Target, copper resistance protein C from unclassified Gammaproteobacteria: MNMSFVLLIIGLGFATLCDAHAHLKDSQPADGSVVTIAPDNLVLRFSEAARVTALALHRVGEAERKLVPLPTAPAQQVTVPLSKLGPGKYVVTYRVVSVDGHIMSGELHFTIAPSARPTAPKASQDQTP

Starting design, an 83-residue helical minibinder: SAEDAFYMGQLKHVKSMKTDKEIEDYVNAMDDDVVFDWATWFVKNIKNSPKLKKAINKYKANPDTAQELKDQLAKELIKFRDQ

Structure prediction before any mutation:
């Protein structure tokens, strides 16, 4: 009697190996940035399609609040409306589920400073327009 | 569909979890509306559970019942893992 080919089934699972994890590629506002105008939206862009399963915002010194609604379908780009934000330092926390079911978490920070000079988060060396 | 592939990936991850608490924590880490979407998909595509359908309908009528929905989805996922 032949032993079953259970090993064959295990081998098929490796097909999800390469691009299973979503990582935050960029955001608007950019992580670490200082903006002079309160943004109307938060935009998150991931390296792969992901489902955002939790998203929260707080101004430093204040309680966090959930950002809703969350998209119902997986996507590489997620846009969530922001209510009127005052000046201050903000922390966004996010949790996403990648296609292989793993939860990945992260934070990004931005500052709303109406009096700040308009520059990139890192000072750019090439300024000639 | 991309949605089906996504939720199937989550089910595969659940099957790798060793304890019931891991599954409960996984479900509880998600926002209520995300759990509602997953539970709705599960009933349509995996198992037409009467208790889970009831919890889905309660959540539609009253979002304050979200914890019952999370508890019922976790119970169904535990059963799914144990198959």

The site is a patch of β-strands and nearby loops on the target. Its strands carry the positively charged R51 and R95, the small polar T53, the hydrophobic V97 and I103, and H102 next to G101, where the lack of a side chain leaves the backbone accessible. P74, V99 and D100 lie in loops.

The starting binder meets this patch with F6, Y7, Q10 and H13 on helix 1, Y26 and A29 on helix 2, M30 and D31 in the following loop, and V34 and D37 on helix 3. Each variant is made from the best design so far, called the parent, and compared with it. Nothing here is measured in a lab: structures and outcomes alike are computed predictions.

## Variant 1: Y26→Q

With Y26→Q, the design is predicted to bind worse than the starting binder, which remains the parent. On helix 2, Y26 hydrogen-bonds to the backbone of the target's G101 and rests against I103. Glutamine can also donate a hydrogen bond, but it is shorter, more flexible and has no flat ring to lay on a hydrophobic neighbour. The variant cannot be placed reliably on the target, so any account of what it loses is an inference from the tyrosine's contacts.

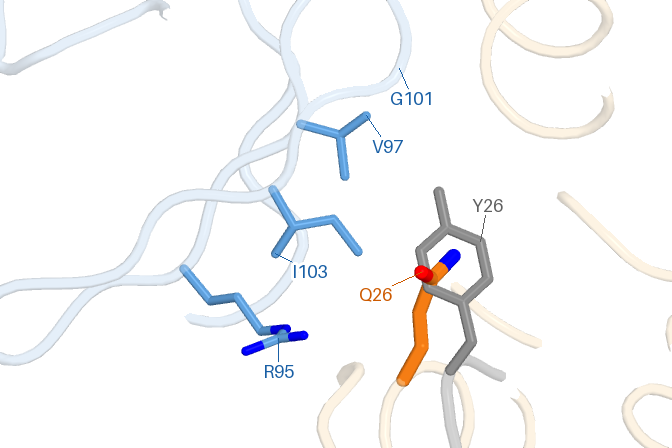
Y26→Q near the target's R95, V97, G101 and I103, with the old side chain in gray, the new one in orange and target residues in blue. Each close-up shows one of several predicted models, with close polar atoms joined by dashes; some don't hold up in repeat predictions, and the text doesn't count them.

## Variant 2: Q10→L

Q10→L is predicted to bind far better and becomes the parent. The glutamine on helix 1 lies against the target's V97, whereas the leucine packs on G101. A nonpolar side chain probably suits this spot because it can cover the glycine without burying an amide that needs hydrogen-bond partners.

Contacts also shift further along the binder. A29 stops packing on the target's R95, M30 leaves T53, and D31 trades its backbone-to-backbone hydrogen bond with T53 for a different hydrogen bond to the same residue. Some of the gain may come from this reseating.

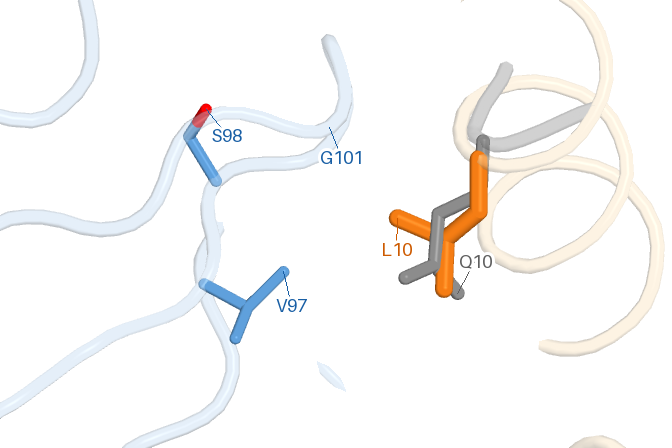
Q10→L beside the target's V97, S98 and G101, with the old binder laid onto the new pose.

## Variant 3: V34→F

Adding V34→F gives better predicted binding, and the edit is carried forward. In the parent, this helix 3 valine reaches only the target's T53. Phenylalanine keeps that contact and extends to R51 and V97, while the binder's L10 now packs on V97 too. The ring seems to fill space that valine leaves open, and its flat face is a good match for both a valine and the long side chain of an arginine.

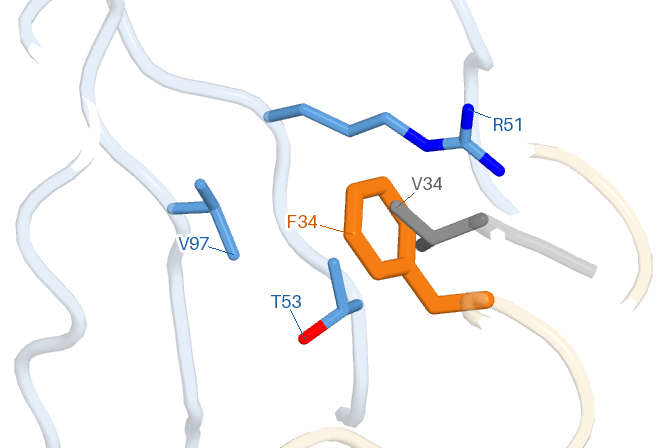
V34→F against the target's R51, T53 and V97.

## Variant 4: D37→N

Predicted binding is far worse with D37→N, so the parent keeps its aspartate. D37, on helix 3, forms a salt bridge with the target's R51, while N37 makes no lasting contact with the target. The two side chains are nearly the same size and shape, which points to the negative charge as the feature that matters here.

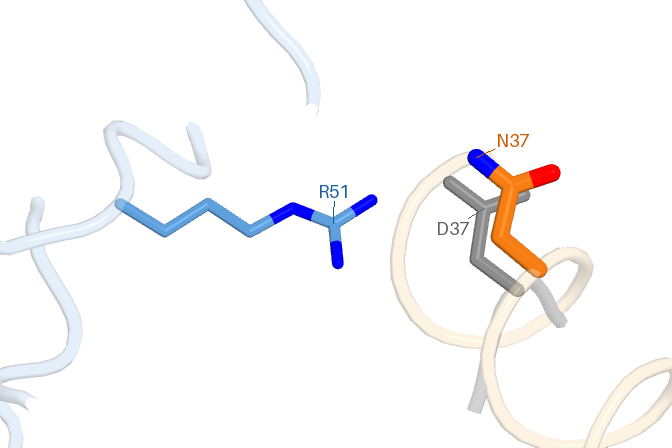
D37→N next to the target's R51.

## Variant 5: Y7→F/F34→I

The pair Y7→F/F34→I is predicted to bind worse and is dropped. Without the hydroxyl, position 7 on helix 1 loses its hydrogen bond to the target's R51 and only grazes that residue. I34 still reaches R51, T53 and V97, as the phenylalanine does. Around V97, the binder's M30 comes into contact and L10 loses it. The missing hydrogen bond is a plausible cause, but a poorer fit of the branched isoleucine could contribute as well.

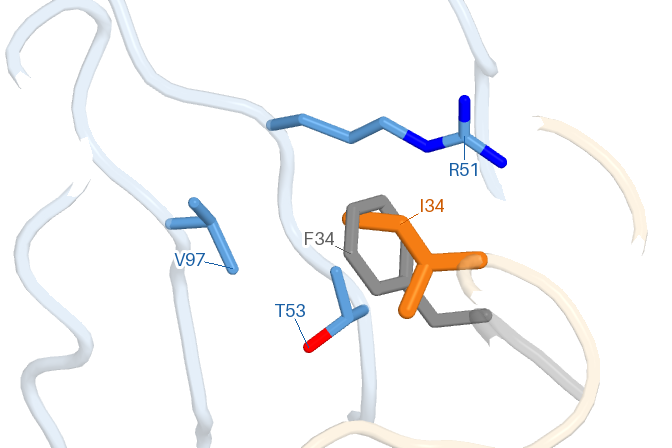
F34→I against the target's R51, T53 and V97.

## Variant 6: Y26→R/D37→T

Y26→R/D37→T is expected to bind far worse, and neither edit is kept. R26 preserves the hydrogen bond to the target's G101 backbone and packs on G101, H102 and I103. T37, short and uncharged, hardly reaches R51, and the salt bridge is gone. Helix 1 also changes its hold: L10 comes off V97 and G101, and H13 moves from G101 to D100, hydrogen-bonding to its backbone. Losing the charge at 37 could be enough, given variant 4, so the arginine cannot be judged separately.

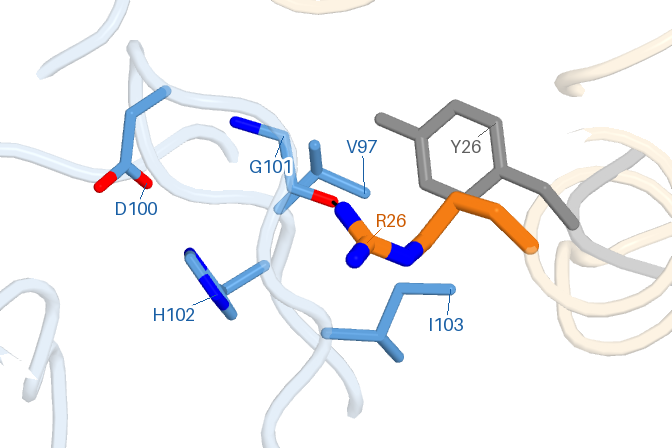
Y26→R among the target's V97, D100, G101, H102 and I103.

## Variant 7: H13→Y

H13→Y leaves predicted binding about the same, and the parent stands. Both rings pack from helix 1 onto the target's G101 and H102, and the tyrosine adds a hydrogen bond to H102. That bond brings no evident benefit, perhaps because it only replaces bonds that the same groups would otherwise make with water.

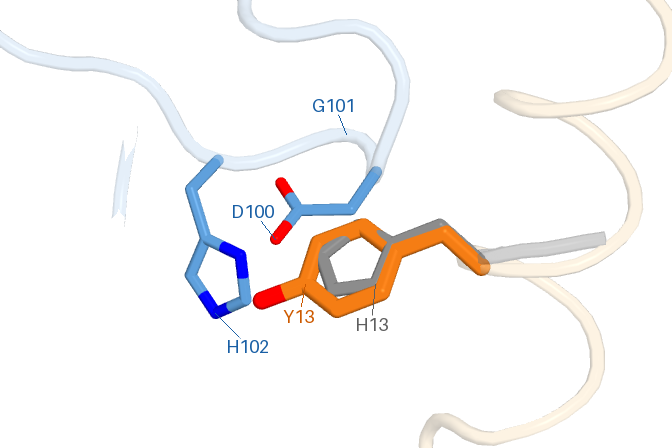
H13→Y beside the target's D100, G101 and H102.

## Variant 8: H13→K/F34→V

Together, H13→K/F34→V make the predicted binding far worse, and both are discarded. K13 stays on the target's G101 and hydrogen-bonds to H102, but no longer packs against it. V34 falls back to touching T53 alone, giving up R51 and V97. The binder's L10 also loses V97, while the backbone of A29 gains a hydrogen bond to R95. Restoring valine undoes variant 3 and likely explains part of the drop, and the loss of a ring at 13 may add to it.

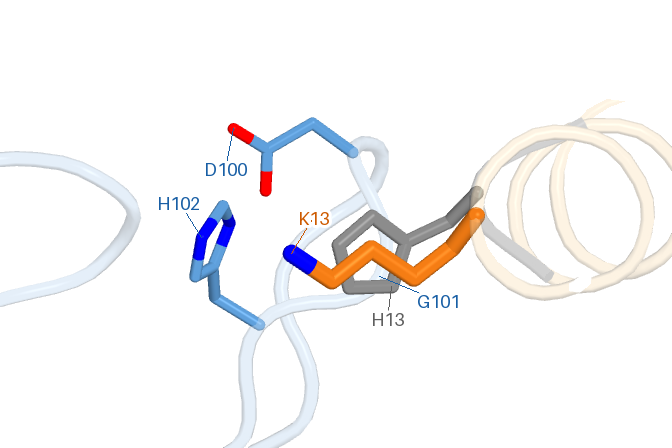
H13→K beside the target's D100, G101 and H102.

## Variant 9: H13→Q/F34→W

The H13→Q/F34→W variant is predicted to bind far worse than the parent and is set aside. It has no dependable pose from which to read new contacts. Glutamine removes the ring that lies on the target's G101 and H102, and tryptophan may be too bulky for the space that F34 occupies over R51, T53 and V97. Either edit, or both, could be responsible.

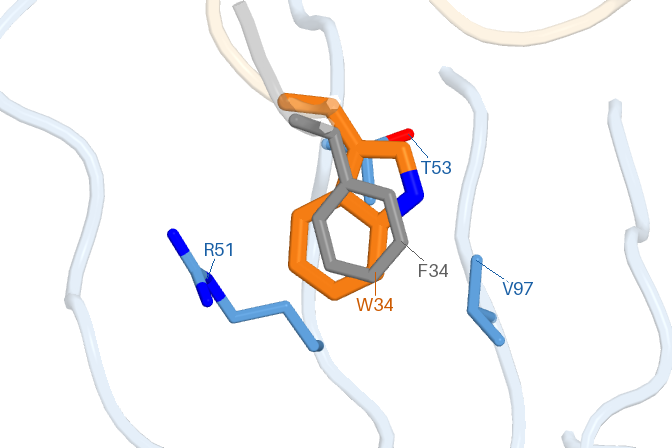
F34→W near the target's R51, T53 and V97.

## Variant 10: D31→Y

Under D31→Y, modelled binding becomes far worse, so the aspartate stays. From the loop between helices 2 and 3, the parent's D31 packs on the target's T53, hydrogen-bonds to it and forms a salt bridge with R95. The tyrosine variant does not settle into a trustworthy pose. A large neutral ring cannot supply the salt bridge, and it probably fits poorly where a compact carboxylate sits.

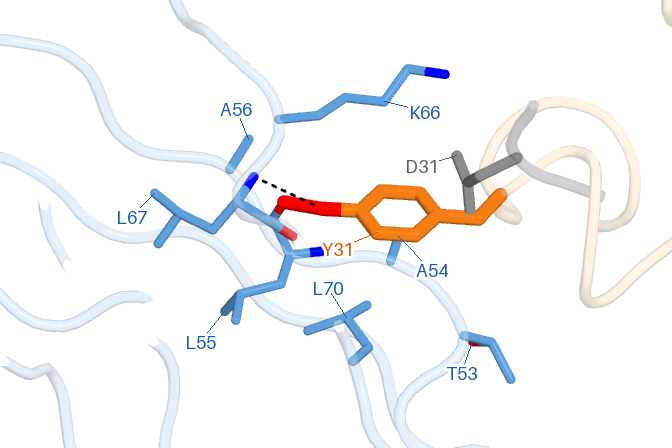
D31→Y near the target's T53, A54, L55, A56, K66, L67 and L70.

## Variant 11: Y26→D/D37→E

Y26→D/D37→E is predicted to bind far worse and is not carried forward. Its placement on the target is too uncertain to interpret. Aspartate at 26 lacks the tyrosine's reach toward I103 and has no side-chain donor to offer the G101 backbone. Glutamate at 37 keeps the charge that pairs with the target's R51 but is one carbon longer. Since it arrives with the edit at 26, whether that extra length is tolerated remains open.

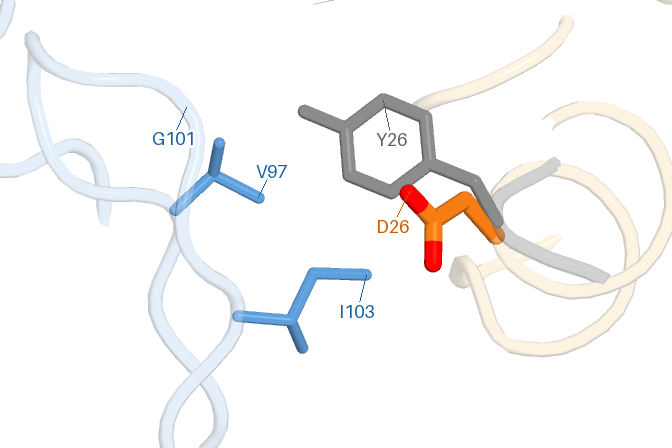
Y26→D near the target's V97, G101 and I103, with the variant laid onto the earlier design's pose.

## Variant 12: H13→Y/A61→K

With H13→Y/A61→K, predicted binding is essentially unchanged, and the parent is retained. Y13 behaves as in variant 7, packing on the target's G101 and H102 and hydrogen-bonding to H102. Position 61, on helix 4, has no regular contact with the target as either alanine or lysine. Comparison with H13→Y alone suggests that the added charge there matters little.

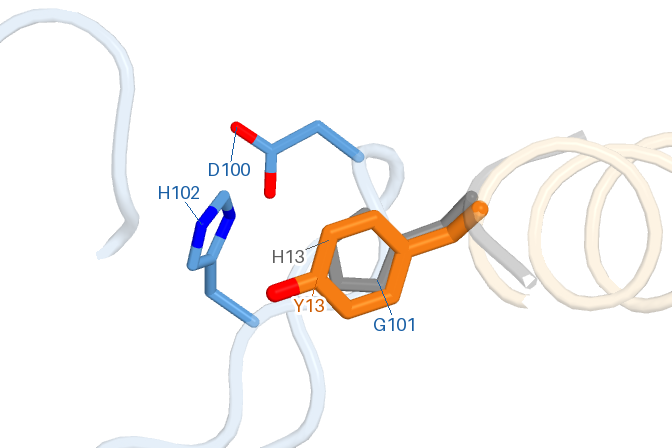
H13→Y with the target's D100, G101 and H102.

## Variant 13: F6→Y/Y26→R

Far worse binding is predicted for F6→Y/Y26→R, and the parent is unchanged. On helix 1, F6 nestles among the target's R51, P74, V97 and V99. Tyrosine keeps R51, P74 and V99, but hydrogen-bonds to the V97 backbone instead of packing on that residue. R26 holds on to G101, including the backbone hydrogen bond, and loses I103.

The binder's L10 slides from V97 and G101 to V99, and H13 from G101 to D100. A similar departure from G101 occurs in variant 6, which hints that R26 displaces helix 1, although neither variant tests it alone.

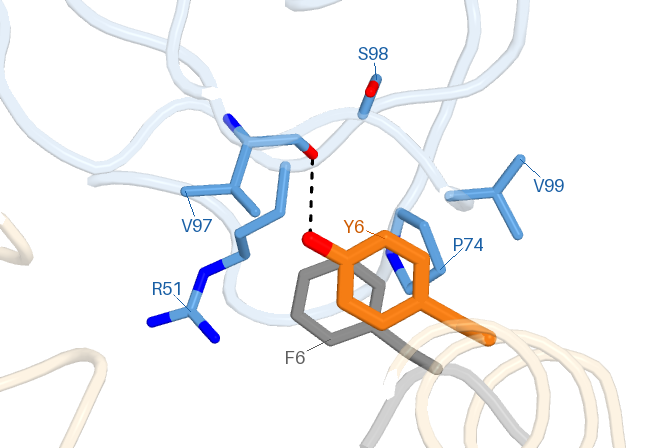
F6→Y among the target's R51, P74, V97, S98 and V99.

## Variant 14: D31→H

D31→H is computed to bind far worse and is rejected. The histidine packs on the target's A54, abandoning the aspartate's contacts with T53 and its salt bridge with R95. New links form from the binder's A29 backbone to R95 and from its D33 to the target's K66, but they evidently do not compensate, and F6 loses V99. Taken with D31→Y, this suggests that the loop position needs a small, negatively charged side chain.

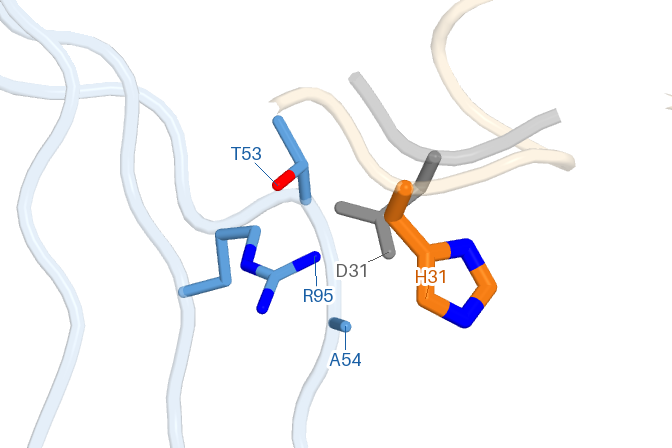
D31→H near the target's T53, A54 and R95.

## Variant 15: Y26→K

Y26→K brings far worse predicted binding, so tyrosine is kept. Like Y26, the lysine hydrogen-bonds to the target's G101 backbone and packs on G101 and I103. The only contact lost is between the binder's H13 and the target's H102, which hardly explains so large a drop. The rigid ring may fill the space better than a flexible chain, and a positive charge may be unwelcome on a face that carries arginines. The value of the ring would also fit the results with glutamine, arginine and aspartate here.

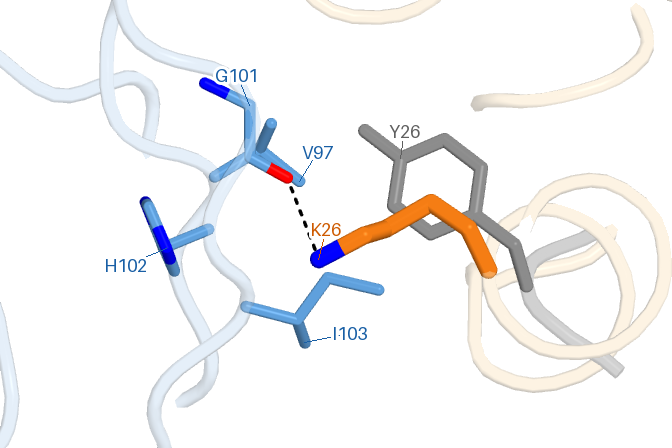
Y26→K beside the target's V97, G101, H102 and I103.

## Variant 16: W38→F/K54→E

The pair W38→F/K54→E is predicted to bind better, and it becomes the parent. Neither position 38 on the binder's helix 3 nor position 54 on its helix 4 is in sustained contact with the target, before or after, so the contacts do not explain the gain. The smaller ring might let the helices pack differently, or the more negative net charge might suit the target's arginines. Both ideas are speculative, and neither edit can be credited alone.

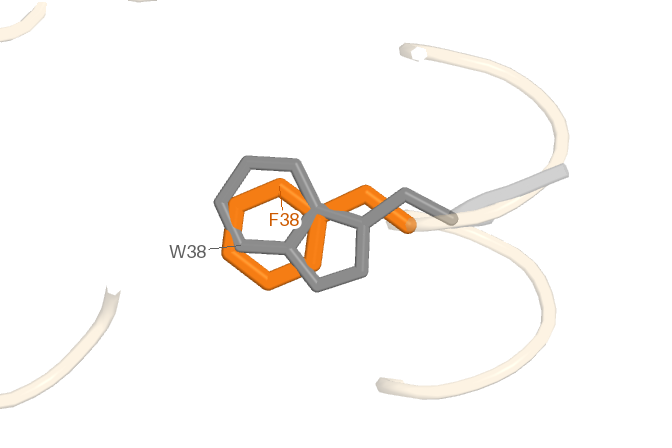
W38→F, with no target residue close enough to be drawn.

## Variant 17: Y7→D/A29→K

Against the new parent, Y7→D/A29→K is expected to bind worse and is dropped. Aspartate might seem a natural partner for the target's R51, but D7 makes no stable contact, probably because it is too short to span the distance that tyrosine does. On helix 2, A29 only brushes R95 and I103, whereas K29 packs on I103, possibly at the cost of bringing a positive charge near R95. The binder's L10 also loses V97. The share of each edit is unclear.

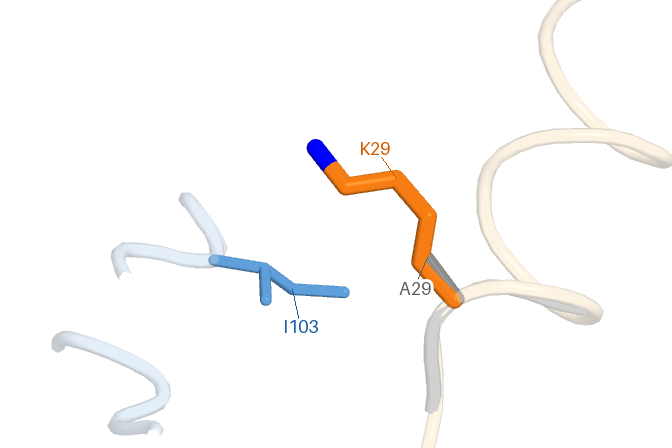
A29→K next to the target's I103.

## Variant 18: Y7→H

Predicted binding is worse with Y7→H, and the parent keeps Y7. Histidine is aromatic and can form hydrogen bonds, but here it makes only glancing contact with the target's R51, and the binder's L10 again comes off V97. This single edit supports what variants 5 and 17 suggest: position 7 seems to need a hydrogen-bonding group at the full reach of tyrosine.

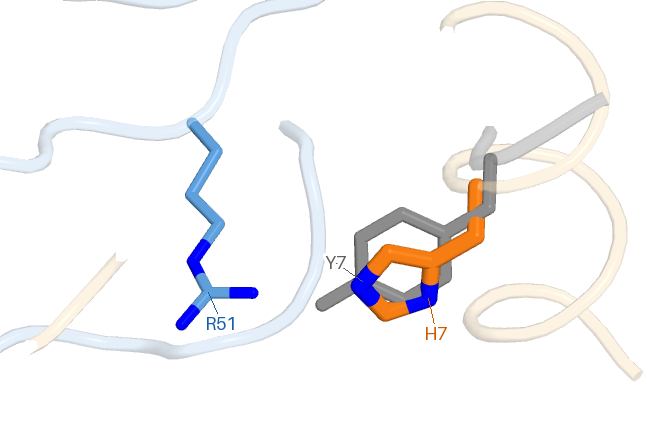
Y7→H next to the target's R51.

## Final design and what the target wants

The best design is variant 16, which carries Q10→L/V34→F/W38→F/K54→E. It is predicted to bind far better than the starting binder, and its interface is modelled with confidence.

Final sequence: SAEDAFYMGLLKHVKSMKTDKEIEDYVNAMDDDFVFDFATWFVKNIKNSPKLKEAINKYKANPDTAQELKDQLAKELIKFRDQ

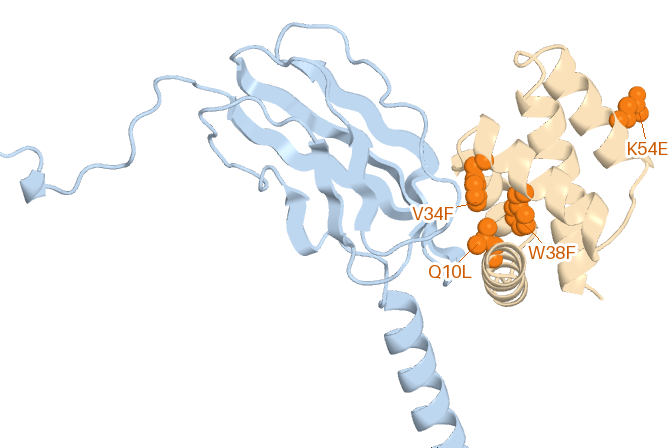
The whole final complex, with the target in pale blue, the binder in pale orange and the side chains that differ from the start as orange spheres.

The predictions favor nonpolar cover over the target's V97 and G101. The binder supplies it with L10 on both residues and F34 across R51, T53 and V97, where valine appears too small. F6 extends the patch to P74 and V99, although its only replacement comes paired with another edit.

Around this patch, the predictions favor an acidic partner for each of the target's arginines: D37 for R51, and D31 for R95, with a hydrogen bond to T53 as well. They also favor tyrosine at binder positions 7 and 26, the first reaching R51 and the second bonding to the G101 backbone while lying on I103. Position 13 accepts histidine or tyrosine against the target's G101 and H102. F38 and E54 are favored as a pair, for reasons the interface does not reveal.

The changes to avoid, by these predictions, are removing the charge at 31 or 37, shortening the side chain at 7, and replacing the ring at 26 with a polar or charged chain, even one that keeps the same contacts.